Engineer: The starting design is a nanobody against glutamate decarboxylase from Clostridia, possibly just one domain of it.

Target: MWTVIYIASDKETALKVEEAIRSEGFLVATREVMKSKRHGCYIEVIVPESEAQEAQNVILEKNL

Nanobody: QVQLVESGGGLVQAGGSLRLSCTASGYDIDDLLIAWYRQAPGKERELVAAILNEVYPYYADSVKGRFTISRDNTKNTVSLQMDSLKPEDTAVYYCNAVDLASVYPPLEEFWGQGTQVTVSS

The predicted pose of the binder on its target:
Amino acid sequence: MWTVIYIASDKETALKVEEAIRSEGFLVATREVMKSKRHGCYIEVIVPESEAQEAQNVILEKNL
Amino acid sequence: QVQLVESGGGLVQAGGSLRLSCTASGYDIDDLLIAWYRQAPGKERELVAAILNEVYPYYADSVKGRFTISRDNTKNTVSLQMDSLKPEDTAVYYCNAVDLASVYPPLEEFWGQGTQVTVSS
Repeated sequence: MWTVIYIASDKETALKVEEAIRSEGFLVATREVMKSKRHGCYIEVIVPESEAQEAQNVILEKNL
Repeated sequence: QVQLVESGGGLVQAGGSLRLSCTASGYDIDDLLIAWYRQAPGKERELVAAILNEVYPYYADSVKGRFTISRDNTKNTVSLQMDSLKPEDTAVYYCNAVDLASVYPPLEEFWGQGTQVTVSS
């Protein structure tokens, strides 16, 4: 099972978070989600639920 | 919508090898994040290996160096080569897919029915 651990308003931020998690050896992916035609999209950073706590800790440690 | 079919399980002696396959229908595997999970009796289902794209395969520590995940887009298949098998690898192995191309919440996941792998000593 996969879960969303971070939501970014832009792709640069999402990739930064993704790379931080991946660099610690965890499985991570991103996907784009459509808000609306007016407001564009946001990016979800997703991980396996079994790694969610560890991935969240990486985000906190790196002040992301 | 997405149907996942696992194959290749069976009985093998310790030190032996098996190759599992997961074939998807209904979607191209290019659009899917494919993972292998396993579940032994009385234990929680655990992530074994995953392939996000051809660049970044992932392996759990317990299987690194022994298992190799690969994808064949021409056959719409992801395979798990399992070498140097141990009795603790005995489990039902499940194929899992996540649709990364969907732009709608919630996140959609798909599961196969599982294939039994039994490693005897």

How does it sit?

Analyst: All structures and outcomes here are computed predictions, not measurements, and numbering is sequential rather than by an antibody scheme. The binder's CDR3 lies along the target strand from R31 to M34 and also covers target M1, W2 and I46. CDR2 meets target R22, L27, A29 and E51, while binder L33 in CDR1 rests on target W2.

Engineer: Is a mutant with L52R, Y58W, A101F and V103T predicted to bind worse?

Analyst: No, better, and it becomes the baseline. In CDR2, R52 forms a salt bridge with target E18 and a hydrogen bond to the V28 backbone, though it nears the like-charged R22. W58 stays on target L27 but gives up tyrosine's bond to E51. In CDR3, F101 reaches target E32, while T103 touches M34 without valine's backbone bond. No substitution can be credited individually.

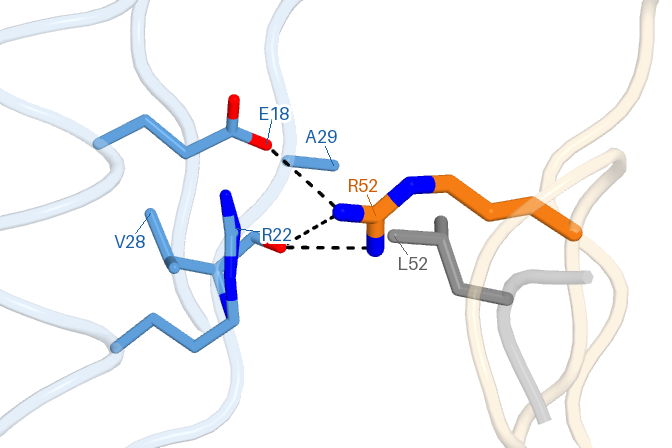
L52R beside target E18, R22, V28 and A29, with the old side chain gray, the new one orange and target residues blue. The close-ups each come from a single predicted structure, whose polar contacts are dashed; the description keeps to bonds found in a majority of the models.

Engineer: Is T103Y expected to bind more strongly than the baseline?

Analyst: No, more weakly. Tyrosine still lies against target M34, but binder Y104 and P105 lose their backbone bonds to target R31, and P105 leaves V33. The bulky ring probably displaces the neighbouring stretch of loop.

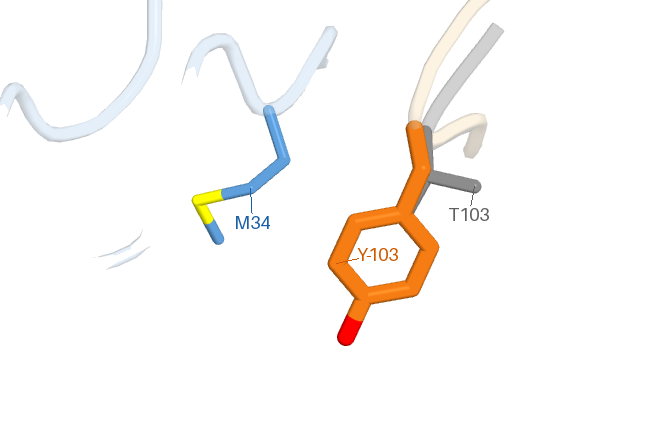
T103Y with target M34.

Engineer: With Y104F, does the modelled binder become less sticky?

Analyst: Yes, less sticky. Removing the hydroxyl costs this CDR3 position its backbone bond to target R31. Binder F101 also slips off target E32, and P105 off V33, suggesting that the tyrosine supports the loop's shape.

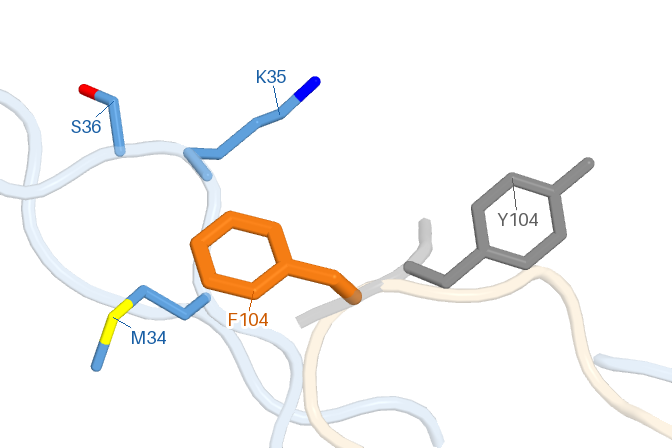
Y104F with target M34, K35 and S36.

Engineer: Do A50V, D99G, F101A and P106D together improve or worsen predicted binding?

Analyst: They worsen it. V50 in CDR2 adds target W2 to its L27 contact, and G99 keeps the backbone bond to R31. But A101 hardly reaches target E32, and binder positions 102, 104 and 106 lose hydrogen bonds to R31. Adding glycine and removing proline may loosen CDR3, though the effects are inseparable.

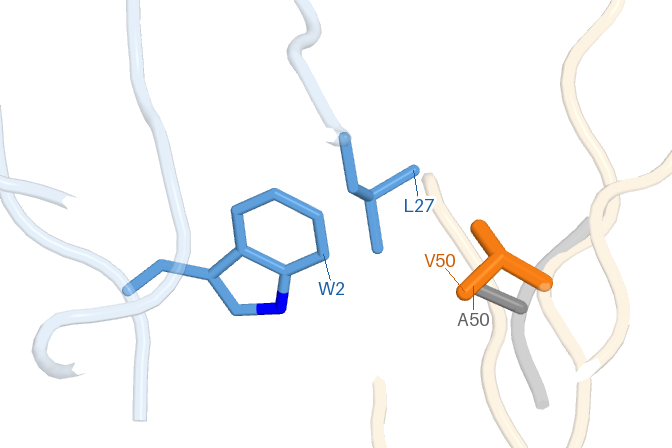
A50V with target W2 and L27.

Engineer: Would the predictions prefer S102T over the baseline?

Analyst: Yes, it binds better in the model and is carried forward. Threonine drops serine's hydrogen bond to target R31 but keeps the backbone pairing with E32 and M34 and adds contact with V33. Binder L100 also settles against target R31. Threonine's branched side chain suits an extended strand, which plausibly steadies that pairing.

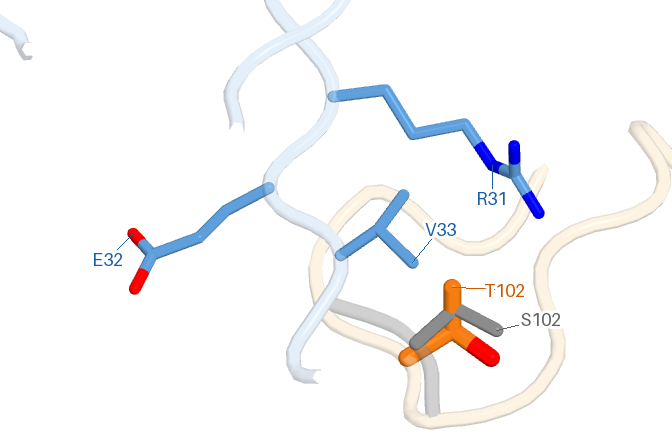
S102T with target R31, E32 and V33.

Engineer: Is D99M predicted to bind worse?

Analyst: No, about equally, so the baseline stays. Both residues bond to target R31 through their backbone, so the acidic side chain seems dispensable. Binder L100 comes off target R31 at no evident cost.

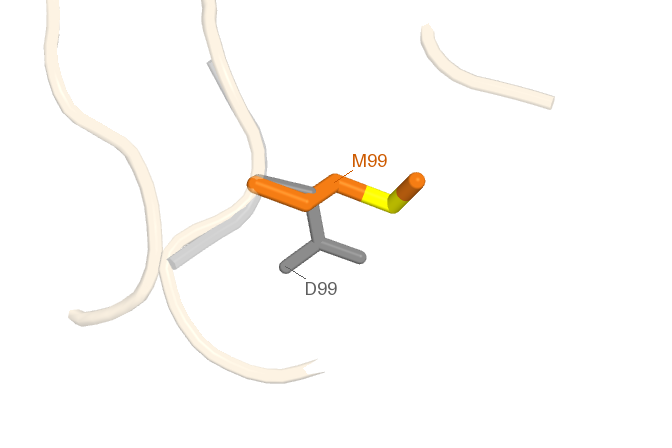
D99M, with no target residue close enough to draw.

Engineer: Is P105S a stronger binder in the model?

Analyst: No, it is predicted to be far weaker. Serine keeps the backbone bond to target R31 but loses proline's contact with V33, and binder Y104 loses its own bond to R31. Proline likely supplies both a nonpolar surface and a rigid turn in CDR3.

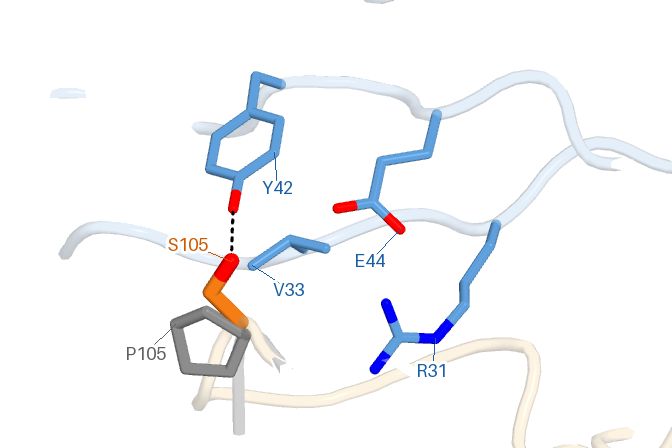
P105S with target R31, V33, Y42 and E44.

Engineer: With N96F, T102I, Y104G and P106A, is the binder expected to be less sticky?

Analyst: Yes, much less. F96 trades a hydrogen bond to target W2 for packing, and A106 still bonds to R31. However, I102 leans on target R31 and loses the backbone pairing with E32 and M34, while G104 loses its R31 bond. The disrupted pairing is a plausible cause, but no single substitution can be blamed.

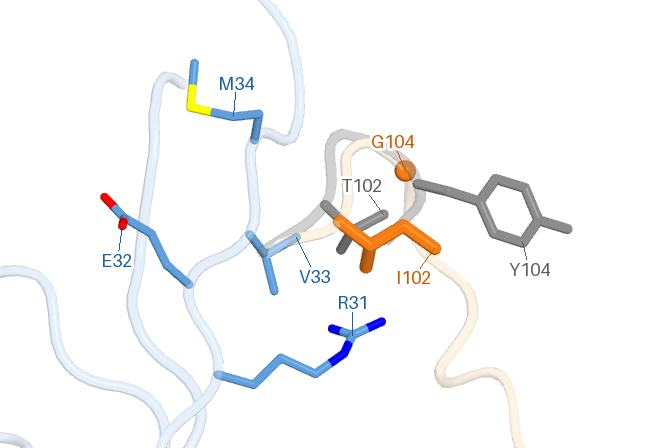
T102I and Y104G with target R31, E32, V33 and M34.

Engineer: Does F101H with T102Y improve or worsen modelled binding?

Analyst: It worsens it. H101 makes no lasting contact, and Y102 exchanges its contacts with target E32, V33 and M34 for a backbone bond to R31. Binder L100 unpairs from target E32, while T103 pairs with M34. The loop appears to shift along the strand into a poorer fit.

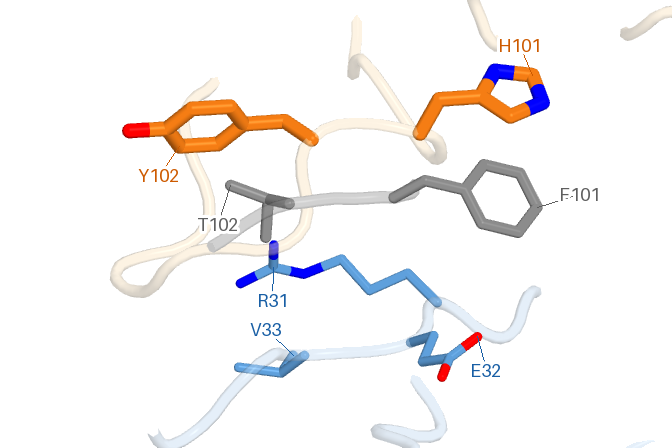
T102Y and F101H with target R31, E32 and V33.

Engineer: Would Y104N be preferred for engaging the target?

Analyst: No, the baseline is predicted to bind better. Asparagine keeps the backbone bond to target R31, and the contacts don't explain the decline.

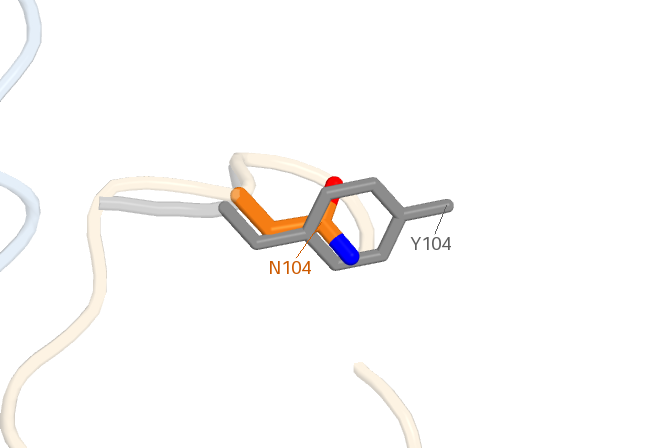
Y104N, with no target residue close enough to draw.

Engineer: Is Y104G with L107V predicted to bind worse?

Analyst: Yes, far worse, and the model cannot place the binder reliably. In the baseline, Y104 bonds to target R31, and L107 nestles among W2, R31 and I46. A shorter valine might underfill that patch while glycine loosens the loop, but there is no dependable structure to confirm either.

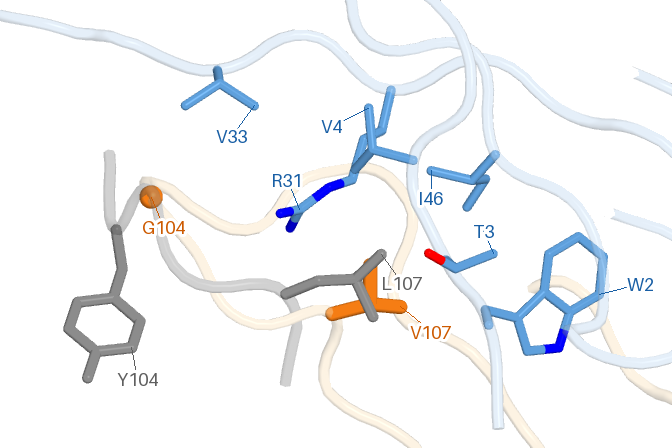
L107V and Y104G with target W2, R31, V33 and I46.

Engineer: Is T102S with T103V expected to be stronger than the baseline?

Analyst: No, far weaker. Both restore starting residues. S102 keeps its backbone pairing but leaves target V33, and V103 only grazes M34. Binder R52 loses its bond to target V28, and L100 comes off R31. This fits the earlier preference for threonine at 102, though valine's share is unknown.

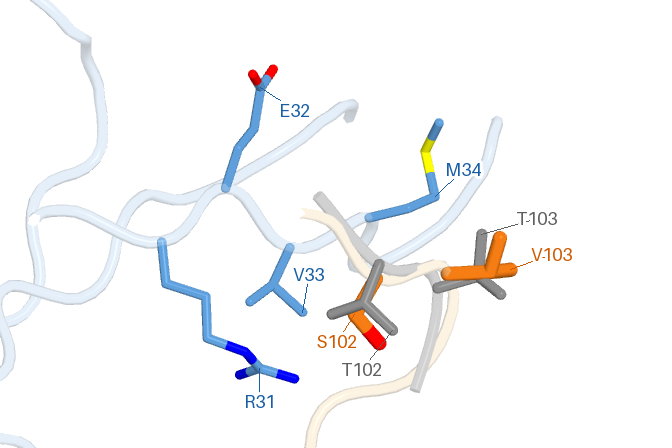
T102S and T103V with target R31, E32, V33 and M34.

Engineer: Does Y104F, now alongside T102, make the modelled binder less sticky?

Analyst: Yes, less sticky again. This time the backbone bond to target R31 survives, so its loss cannot be the general explanation. Neither phenylalanine nor asparagine matches tyrosine, hinting that ring and hydroxyl both matter, although the contacts don't show how.

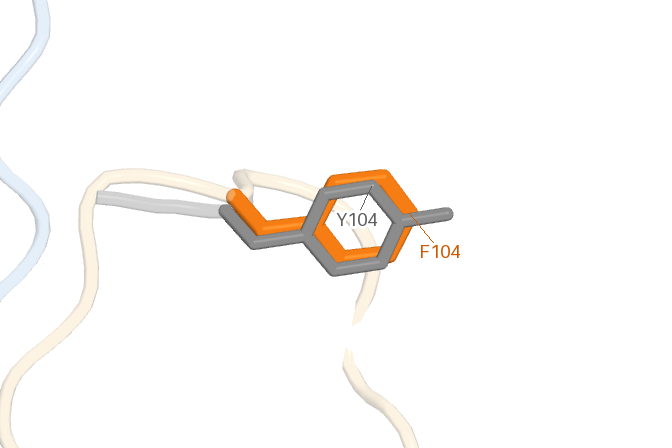
Y104F, with no target residue close enough to draw.

Engineer: Do I29V, R52V, V55D and V98I improve or worsen predicted binding?

Analyst: They improve it, giving a new baseline. V52 stays on target A29, giving up the E18 salt bridge and V28 bond but removing a positive charge near R22, which binder Y56 now touches. The larger I98 spans target W2 and I46. Binder Y37 gains a hydrogen bond to target W2 as N96 loses one. Binder V29 and D55 make no lasting contact. Credit cannot be divided, but this combination does without the salt bridge.

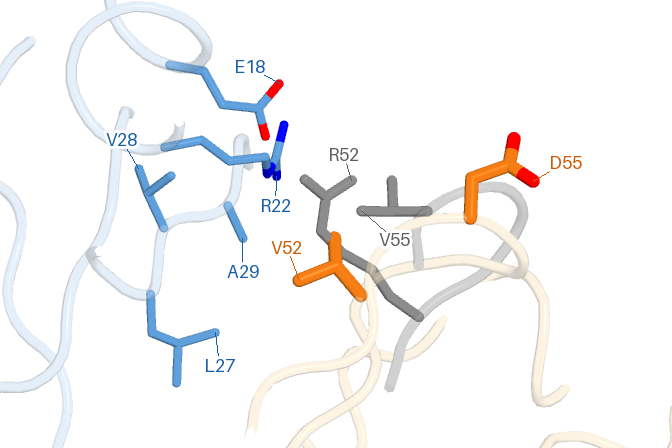
R52V and V55D with target E18, R22, L27, V28 and A29.

Engineer: Would the predictions prefer P105W?

Analyst: No, they favor the baseline. Tryptophan keeps the backbone bond to target R31, but both it and binder T102 lose contact with V33. With small serine and large tryptophan both falling short, proline's shape appears to be what counts.

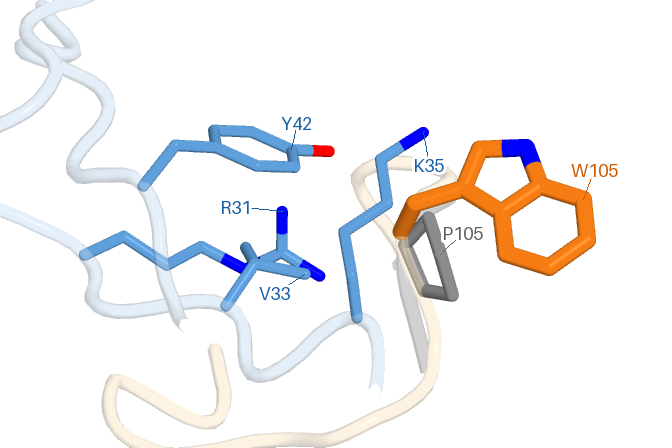
P105W with target R31, V33, K35 and Y42.

Engineer: Is L100F predicted to bind worse?

Analyst: Yes, worse. Phenylalanine keeps the backbone pairing with target E32 but loses leucine's fit against R31. Binder F101 gains contact with target M34, and N96 replaces Y37 in bonding to W2. A rigid ring may suit this spot less than a branched aliphatic chain.

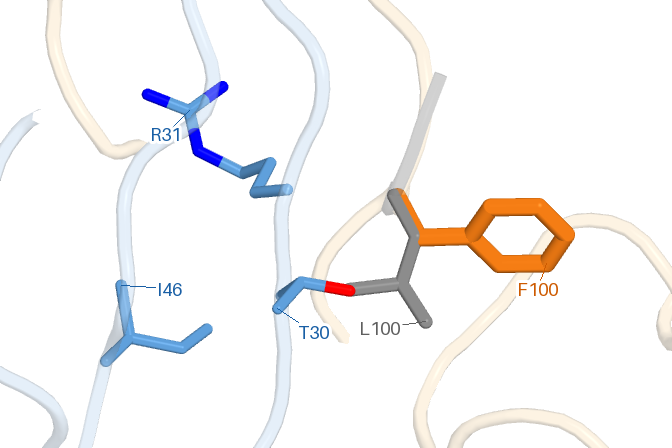
L100F with target T30, R31 and I46.

Engineer: Is T103S with E109I a stronger binder in the model?

Analyst: No, far weaker. Serine, a methyl group smaller, scarcely reaches target M34. I109 still lies against target M1 and W2, but its side chain cannot replace glutamate's hydrogen bond to the W2 backbone. Either loss could matter.

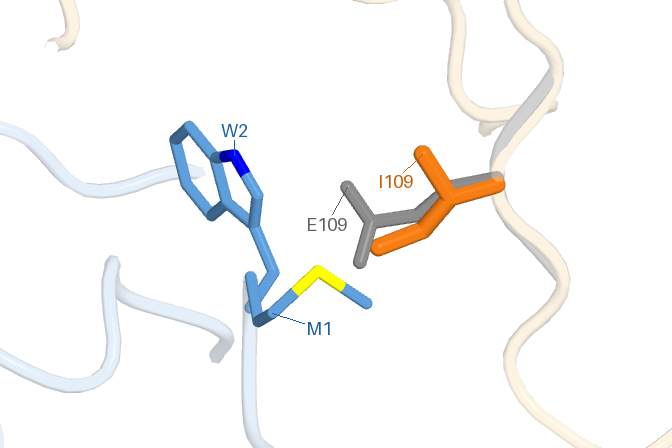
E109I with target M1 and W2.

Engineer: With P57T and D99M, is the binder expected to be less sticky?

Analyst: No, stickier, and both are kept. Position 57 in CDR2 has no lasting target contact either way, M99 only brushes target R31, and binder L100 comes off R31. These contacts don't explain the gain. D99M alone was neutral, but on a different baseline, so P57T is not isolated.

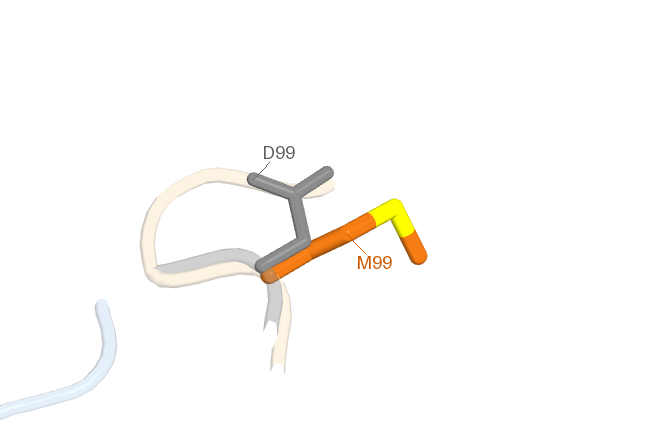
D99M, with no target residue close enough to draw.

Engineer: Does N96L improve or worsen predicted binding?

Analyst: It improves it and is kept. Asparagine at the base of CDR3 can hydrogen bond to target W2, whereas leucine hardly touches it, and binder E109 stops packing there. Meanwhile, binder N53 gains contact with target A29 and hydrogen bonds to the backbone and side chain of T30. The benefit may be indirect, through a reseating of CDR2.

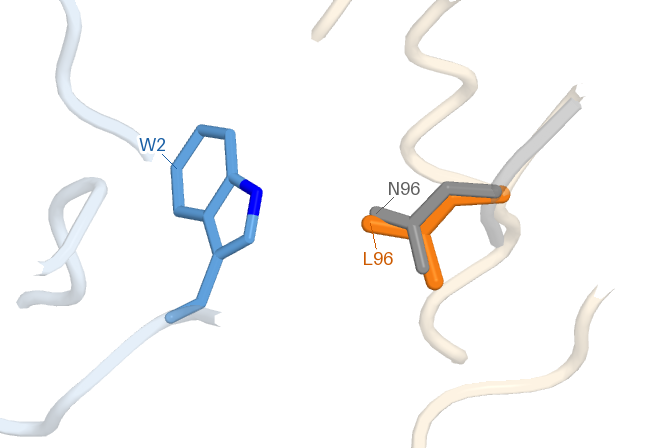
N96L with target W2.

Engineer: Which design is best overall?

Analyst: That N96L mutant, which has a confidently modelled interface and is predicted to bind far better than the start. It carries I29V, L52V, V55D, P57T, Y58W, N96L, V98I, D99M, A101F, S102T and V103T.

Final design: QVQLVESGGGLVQAGGSLRLSCTASGYDVDDLLIAWYRQAPGKERELVAAIVNEDYTWYADSVKGRFTISRDNTKNTVSLQMDSLKPEDTAVYYCLAIMLFTTYPPLEEFWGQGTQVTVSS

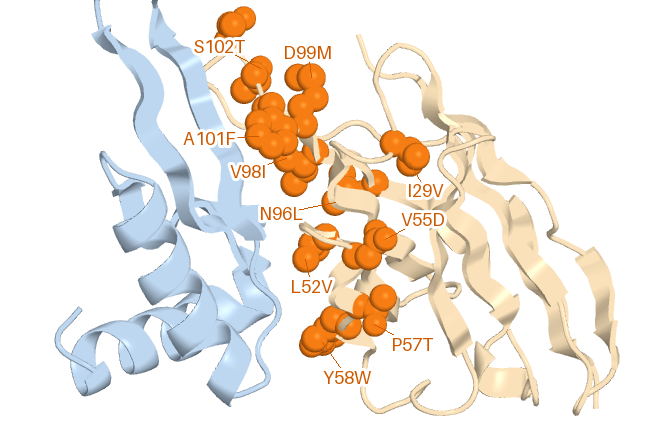
The whole final complex, with the target pale blue, the binder pale orange and side chains that differ from the start as orange spheres.

Engineer: What does this target want from a binder?

Analyst: The predictions favor a well-shaped CDR3 running along target R31 to M34, held largely by backbone hydrogen bonds. They favor leucine at binder 100, a compact threonine at 102, tyrosine at 104 and proline at 105 against target V33. F101 on target E32, T103 on M34 and P106 at R31 complete that stretch.

Around target M1, W2 and I46, the best design uses nonpolar L33, I98 and L107, with Y37 and E109 supplying hydrogen bonds, and does better with leucine than asparagine at 96. In CDR2, nonpolar A50, V52 and W58 cover target L27 and A29, polar N53 engages T30, and Y56 rests on R22.

The predictions disfavor aromatic rings at binder 100 and 103, and the tested replacements for Y104 and P105. Combinations that enlarge 102, put glycine in CDR3, shorten L107 or remove the glutamate at 109 also fare poorly, though those substitutions are not isolated.